The target is UPF0235 protein Tagg_1097 from Desulfurococcaceae.

Target sequence: MNPVLQKIVEILRKNIEESSKGVILQVRVKPGSEPEGFTIESDELVFRTSEPAERGRANASLIKYLSRELKIPVSKIDIVYGQREKLKKVLIMDEPADKIIEKLARVLNLF

Starting nanobody, numbered sequentially along the chain: QVQLQESGGGLVQAGGSLRLSCAASGNTSSLYIMGWYRQAPGKEREFVAAIFRDGYTNYADSVKGRFTISRDNAKNTVYLQMNSLKPEDTAVYYCASLTSGYWGQGTQVTVSS

Predicted complex (target, then binder):
């Protein structure tokens, strides 16, 4: 039953770009939703949060979740595109892509 | 660039054991999720086991309890200990870096009844 891990890694590679500052992660955010966390849906990385979209609360929830689960300080995580959109690009500074892929794959594979 | 070389395959009787090794060379500091896949004649390549850099492991249901994946990061080597082998385990076994997309050339494992 573990063709899922290879598929997870392949989809993550499609949703992660390297940049001069670190890695850029593409995430679709679904505010006002449960359960909280990441899933893969239609080749996209999807983040659900019970927080509403308003006043940057869903954005803050995403950054906090990434910081906690990846053990990366919030100061290294920034939404660089799509601040007011559901489809966002998140910069994770000074991290190699393969490390972020491993960390996210572990999060996704636990479910 | 990374190069992966498998070794340790061979012919073994059912119920026996083999230990496969996968030696990595080149830019090995970038290796994170490593794994083993296998392909039997006329079948698609299938997942066997994976090991994360921090030691977390994941196995196909068909090999749980019989196979153990391990790694020695200092030697840049990944191992697959295969116990209680069955004829159904007969395949070419490939080492891979899942995160980087590198593949080895494969090593044949043949389990006779």
């Amino acid at each position: 039953m573990n063709p899922v891990l290879q598929k997870i890694v392949e989809i993550l590679r499609k949703n992660i770009e390297e940049s001069s500052k670190g890695v850029i992660l593409q995430v679709r955010v679904k505010p006002g939703s449960e359960p909280e966390g990441f899933t893969i849906e239609s080749d996209e990385l999807v983040f659900r949060t019970s927080e509403p979209a308003e006043r940057g609360r869903a954005n803050a929830s995403l950054i906090k979740y990434l910081s906690r689960e990846l053990k990366i300080p919030v100061s290294k995580i920034d939404i660089v595109y799509g601040q007011r959109e559901k489809l966002k690009k998140v910069l994770i500074m000074d991290e190699p892509a393969d490390k972020i892929i491993e960390k996210l794959a572990r999060v996704l594979n636990l479910f | 660039q990374v190069q992966l070389q498998e070794s340790g395959g061979g012919l073994v009787q059912a119920g026996g054991s083999l230990r496969l090794s996968c030696a990595a060379s080149g830019n090995t500091s970038s290796l994170y999720i490593m794994g083993w896949y296998r392909q039997a004649p006329g079948k698609e390549r299938e997942f066997v086991a994976a090991i994360f850099r921090d030691g977390y492991t994941n196995y196909a249901d068909s090999v749980k309890g019989r196979f153990t994946i391990s790694r020695d990061n200092a030697k840049n080597t990944v191992y697959l200990q295969m116990n209680s082998l069955k004829p159904e385990d007969t395949a070419v076994y490939y080492c891979a870096s899942l995160t980087s997309g590198y593949w080895g050339q494969g090593t044949q494992v043949t389990v006779s009844s």

All structures and binding effects here are computed, and none has been tested experimentally.

The first mutant is S29D+D54E. In the binder, CDR1 Ser29 has no steady target contact, while CDR2 Asp54 forms a salt bridge with target Arg106. Modeling suggests a gain in affinity, and both edits are carried forward. Glu54 keeps the bridge despite lying near the like charge of target Glu102, and Asp29 stays off the interface. The longer acid may reach Arg106 more comfortably, though neither edit is tested alone.

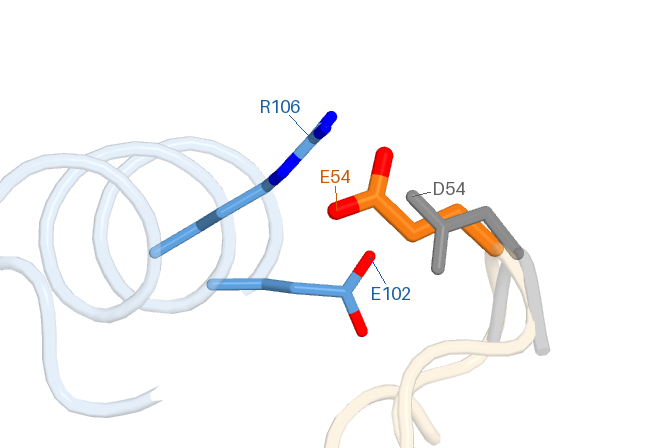
D54E beside target Glu102 and Arg106, with the old side chain gray, the new one orange and target residues blue. Dashes in these pictures mark polar contacts in a single prediction; the text counts only contacts that most of the models share.

E54N+T99Q changes that acid and CDR3 Thr99, which rests against target Asp98 and Ile101 and hydrogen-bonds through backbone to Arg13. Predicted binding drops sharply. No reliable pose emerges, so lost charge and a poorly fitting glutamine are only possible causes.

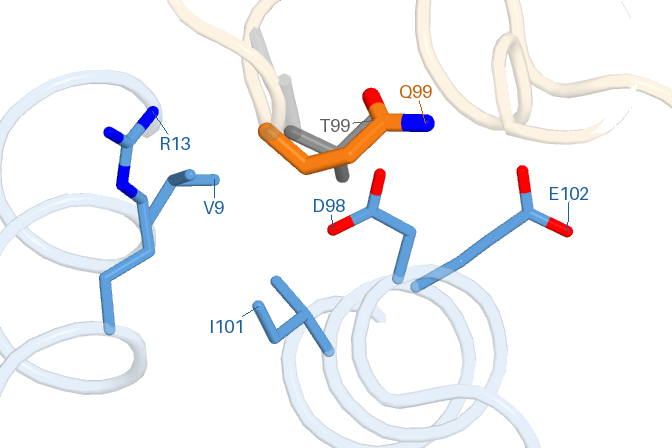
T99Q overlaid on the earlier pose, near target Arg13, Asp98 and Ile101.

Y56Q+L98F replaces CDR2 Tyr56, which lies against target Arg106, and CDR3 Leu98, which meets target Leu5. This binder is expected to bind less tightly. Gln56 hydrogen-bonds to target Arg106 and touches Phe111, but Phe98 only grazes target Val9. Losing the leucine-to-leucine fit may outweigh the new bond.

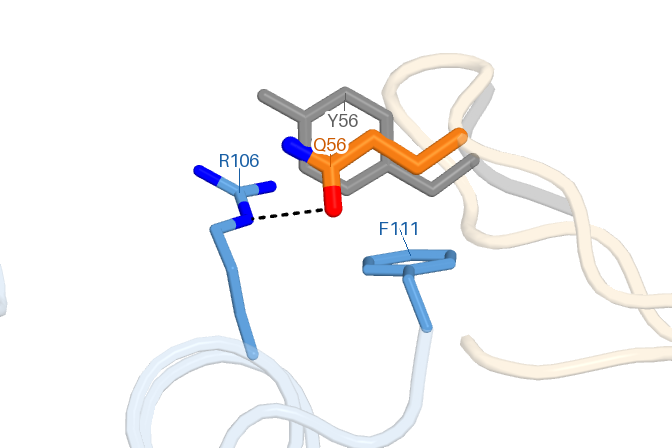
Y56Q with target Arg106 and Phe111.

Y32L+N58S alters CDR1 Tyr32, which spans target Asp98, Lys99 and Glu102, and CDR2 Asn58, which now only brushes target Leu5. The pair seems to strongly disfavor the modeled complex. Its placement is uncertain, but leucine plausibly covers this charged patch less well than a broad ring with a hydroxyl.

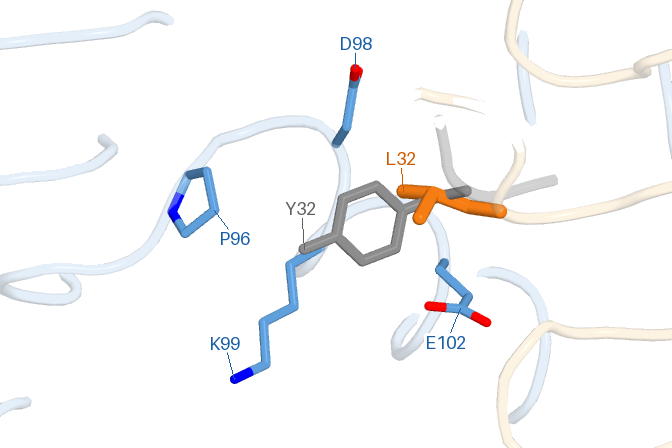
Y32L near target Asp98, Lys99 and Glu102.

I33P+R53K changes two binder residues that meet target Glu102, Ile33 by packing and Arg53 by a backbone hydrogen bond. The predicted interaction is badly undermined, with no dependable pose. Proline lacks a backbone NH and may distort the end of CDR1.

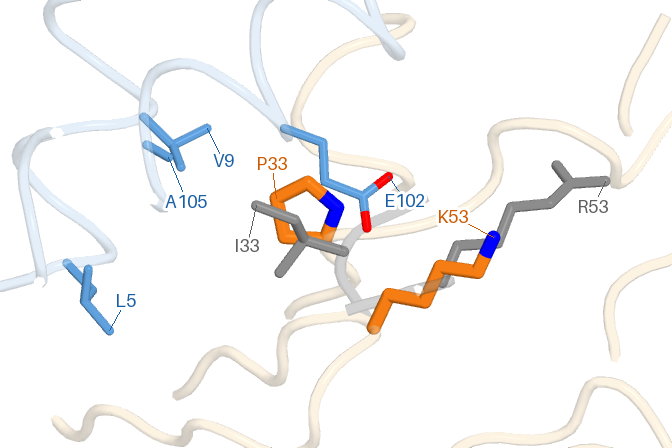
I33P+R53K near target Leu5, Val9, Glu102 and Ala105.

A50E+R53L revisits Arg53 and changes CDR2 Ala50, which lightly touches target Leu5. Modeling suggests a large loss of affinity and leaves the pose unresolved. A glutamate beside hydrophobic Leu5 could be costly to bury, although the loss of Arg53 may also matter.

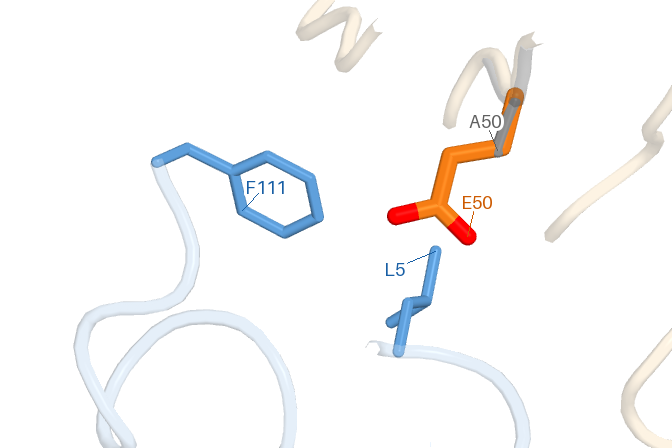
A50E overlaid on the earlier pose, near target Leu5 and Phe111.

F52R+Y56D puts charges in place of two CDR2 rings: Phe52, against target Leu5, Glu102, Ala105 and Arg106, and Tyr56, against Arg106. The computed change in binding is a large decrease. Arg52 pairs with target Glu102 but approaches the like charge of Arg106, which loses its bridge to binder Glu54. Asp56 and other binder residues reach target Phe111, apparently too little to offset the disturbed charges and lost rings.

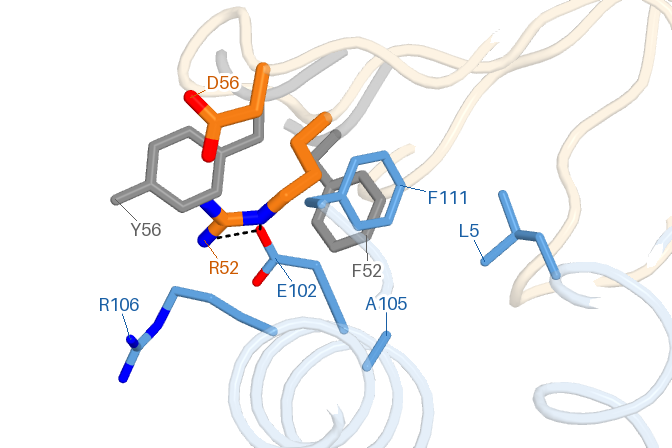
F52R+Y56D among target Leu5, Glu102, Arg106 and Phe111.

N58D+T99R charges the binder positions that brush target Leu5 and contact target Arg13, Asp98 and Ile101, respectively. This mutant is expected to bind far less tightly. Its pose is unreliable, though repulsion between binder Arg99 and target Arg13 is one candidate cause.

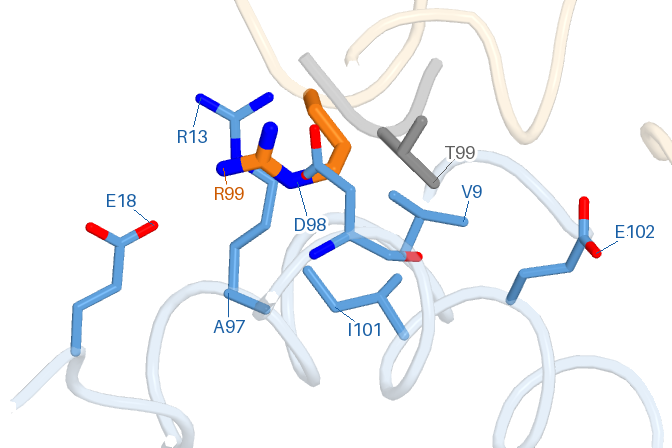
T99R overlaid on the earlier pose, near target Arg13, Asp98 and Ile101.

Y32M+G101Y replaces the tyrosine over target Asp98, Lys99 and Glu102, and CDR3 Gly101, which skims target Arg13. Complex formation appears strongly disfavored in the model. Yet Met32 keeps the same neighbors, Tyr101 meets target Glu10 and Arg13, and binder Asp61 reaches target Met1. These contacts do not explain the loss.

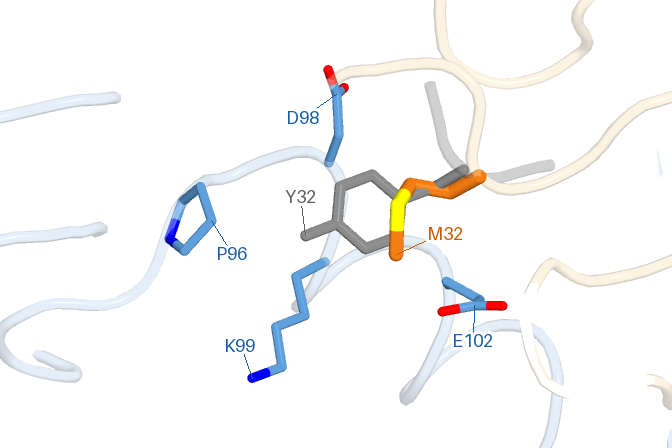
Y32M with target Asp98, Lys99 and Glu102.

E54S+L98I changes the binder's partners for target Arg106 and Leu5. The predicted interaction is greatly weakened. Ser54 forms no salt bridge, and Ile98 shifts to target Val9, with a backbone hydrogen bond to Arg13. Binder Tyr56 gains target Leu110, but binder Thr99 loses Ile101. The missing charge and rearranged CDR3 packing may both contribute.

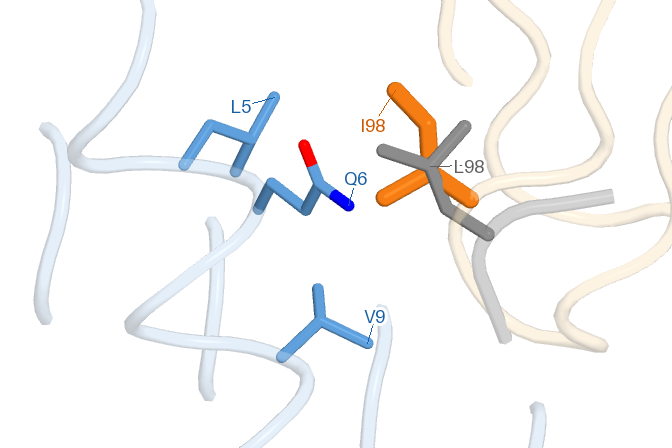
L98I near target Leu5, Gln6 and Val9.

E54N+N58S combines two earlier edits, at the bridge to target Arg106 and the light contact with target Leu5. Modeling suggests a steep loss of affinity, without a trustworthy pose. Every neutral replacement for binder Glu54 so far fares poorly, hinting that its charge matters, though each comes with another edit.

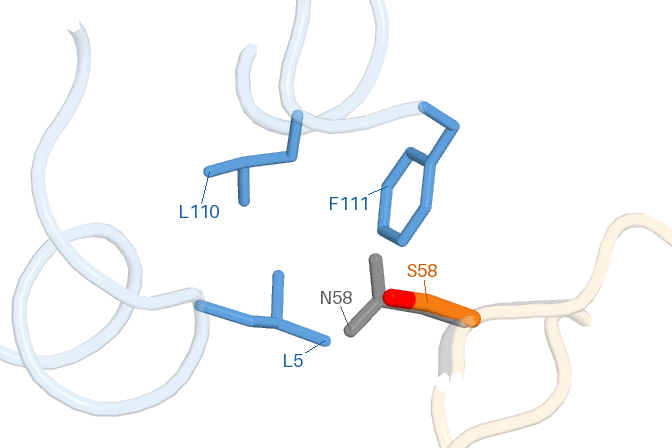
N58S overlaid on the earlier pose, near target Leu5, Leu110 and Phe111.

A50R+F52D alters the binder alanine beside target Leu5 and the phenylalanine spanning target Leu5, Glu102, Ala105 and Arg106. Predicted binding falls a long way, and the model cannot settle on a placement. Charges probably suit the nonpolar surface around Leu5 poorly.

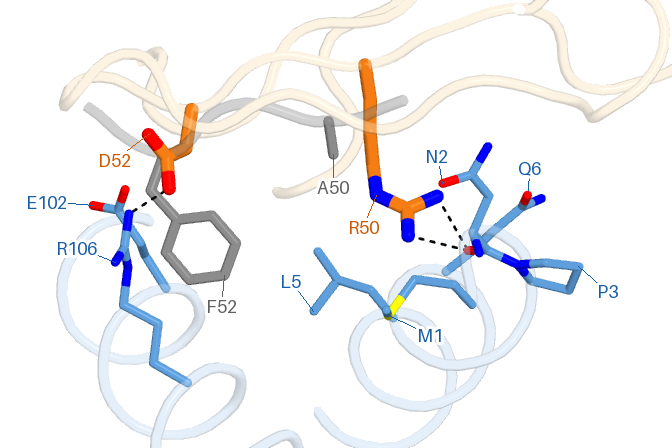
A50R+F52D near target Leu5, Gln6, Glu102 and Arg106.

N58T+T99Y again changes binder Asn58, by target Leu5, and binder Thr99, by target Arg13, Asp98 and Ile101. This binder is expected to bind more tightly and becomes the best design so far. Thr58 hydrogen-bonds to target Asn2. Tyr99 keeps the earlier contacts and adds packing with target Arg13 and Ala97, while binder Glu54 gains a backbone hydrogen bond to target Glu102. Better anchoring at either edited site could account for the gain.

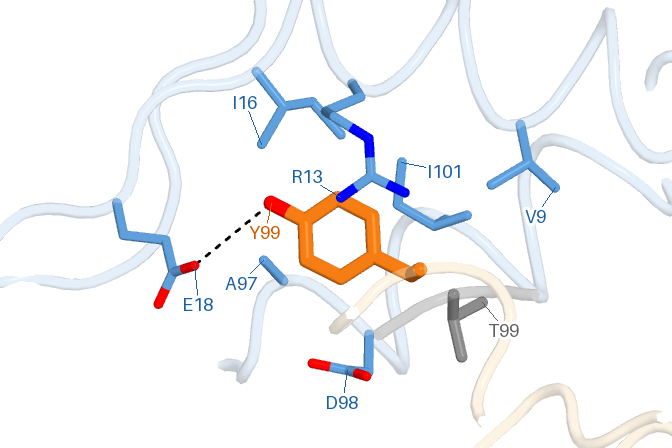
T99Y with target Arg13, Ala97, Asp98 and Ile101.

Y32K+S100N replaces the ring over target Asp98, Lys99 and Glu102, along with CDR3 Ser100, which hydrogen-bonds to target Asp98. The edits seem to strongly disfavor the modeled complex, and no pose is credible. Lysine might complement the nearby acids, but like leucine and methionine it lacks tyrosine's flat surface.

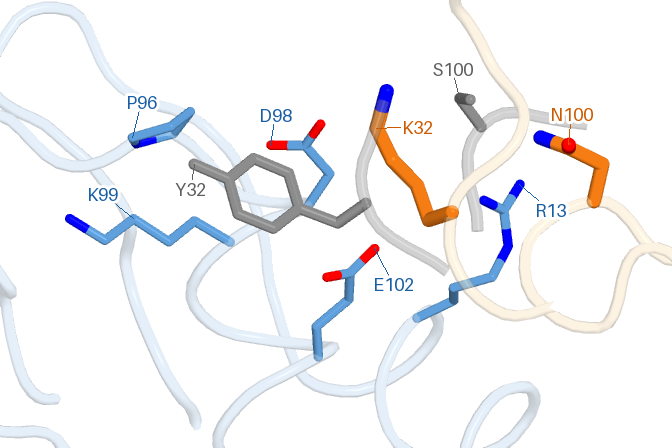
Y32K+S100N near target Asp98, Lys99 and Glu102.

L31M+F52Y changes CDR1 Leu31, which has no lasting target contact, and Phe52, now touching target Phe111 as well as Leu5, Glu102, Ala105 and Arg106. The predicted interaction is severely undermined, with no reliable placement. Position 52 may have little room for a hydroxyl, or Met31 may unsettle its loop.

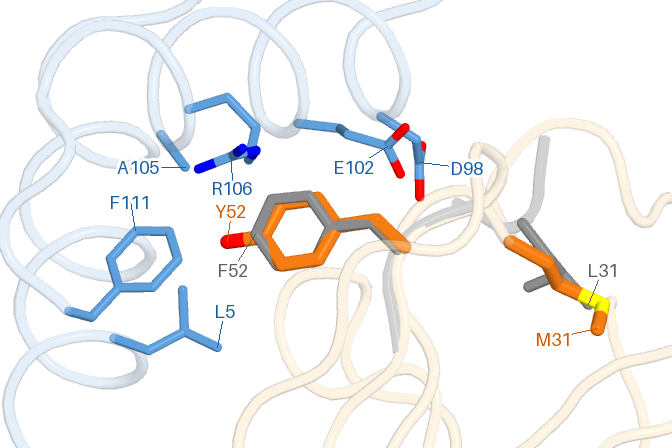
L31M+F52Y overlaid on the earlier pose, near target Leu5, Glu102, Arg106 and Phe111.

F52A+Y99T removes that same phenylalanine ring and reverts binder Tyr99, which lies along target Arg13, Ala97, Asp98 and Ile101. Modeling suggests a gain in affinity, and both edits are kept. Ala52 touches only target Glu102 and Phe111, and Thr99 resumes its earlier contacts. Binder Ile33 reaches target Phe111, binder Thr58 lies against target Asn2, and binder Glu54 switches its bridge from target Arg106 to Lys103. A small nonpolar residue at 52 may let CDR2 settle more snugly, though the reversion could also contribute.

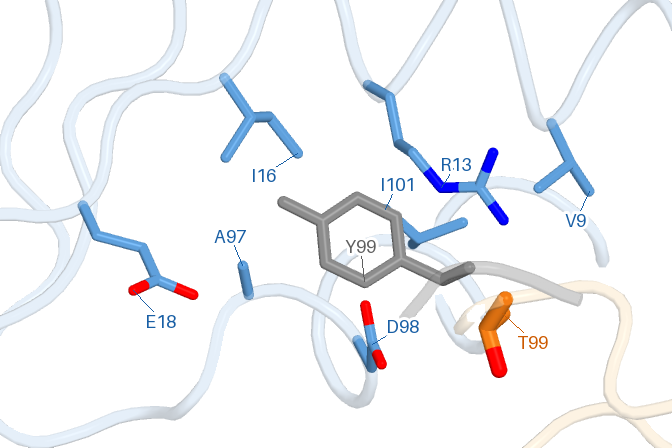
Y99T with target Arg13, Ala97, Asp98 and Ile101.

S30T+G101R changes CDR1 Ser30, which grazes target Asp98, and binder Gly101, now without a steady contact. Predicted binding is about the same, so the edits are not kept. Thr30 remains peripheral, and binder Ser100 regains its hydrogen bond to target Asp98. Arg101 forms a salt bridge with target Glu10 but sits near Arg13, so attraction and repulsion may cancel.

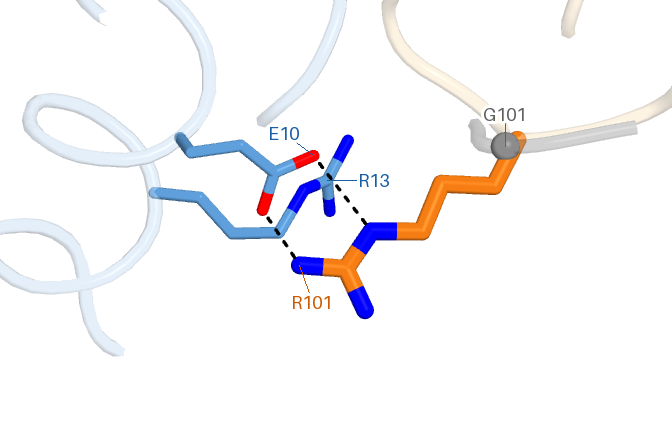
G101R with target Glu10 and Arg13.

The best design overall carries S29D+F52A+D54E+N58T. It has a confidently modeled interface and is predicted to bind far better than the start.

Final sequence: QVQLQESGGGLVQAGGSLRLSCAASGNTDSLYIMGWYRQAPGKEREFVAAIAREGYTTYADSVKGRFTISRDNAKNTVYLQMNSLKPEDTAVYYCASLTSGYWGQGTQVTVSS

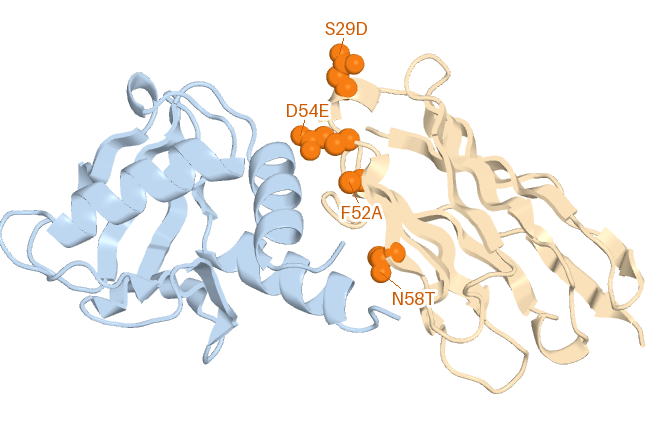
The final complex, with the target pale blue, the binder pale orange and side chains that differ from the start as orange spheres.

The predictions favor a binder that covers the target helix running through Asp98, Glu102 and Arg106 while reaching Leu5 and Phe111. Because the edits come in pairs, individual preferences remain inferences. In CDR1, they favor aromatic Tyr32 over target Asp98, Lys99 and Glu102, and hydrophobic Ile33 against Glu102 and Phe111. In CDR2, they favor small residues at 50 and 52, Arg53 with its backbone bond to target Glu102, glutamate at 54 within reach of target Lys103 or Arg106, Tyr56 against target Arg106 and Phe111, and threonine at 58 beside target Asn2. In CDR3, Leu98 suits target Leu5, while position 99 accepts threonine or tyrosine, both preserving the backbone bond to target Arg13. Framework Tyr37 and Phe47, never varied, contact target Gln6 and Asn2.

The predictions argue against charges at binder positions 50 and 52, tyrosine at 52, proline at 33, a neutral residue at 54, glutamine or arginine at 99, and replacing Tyr32 or Leu98. Added contacts alone are a poor guide here, especially when a new salt bridge also brings like charges together.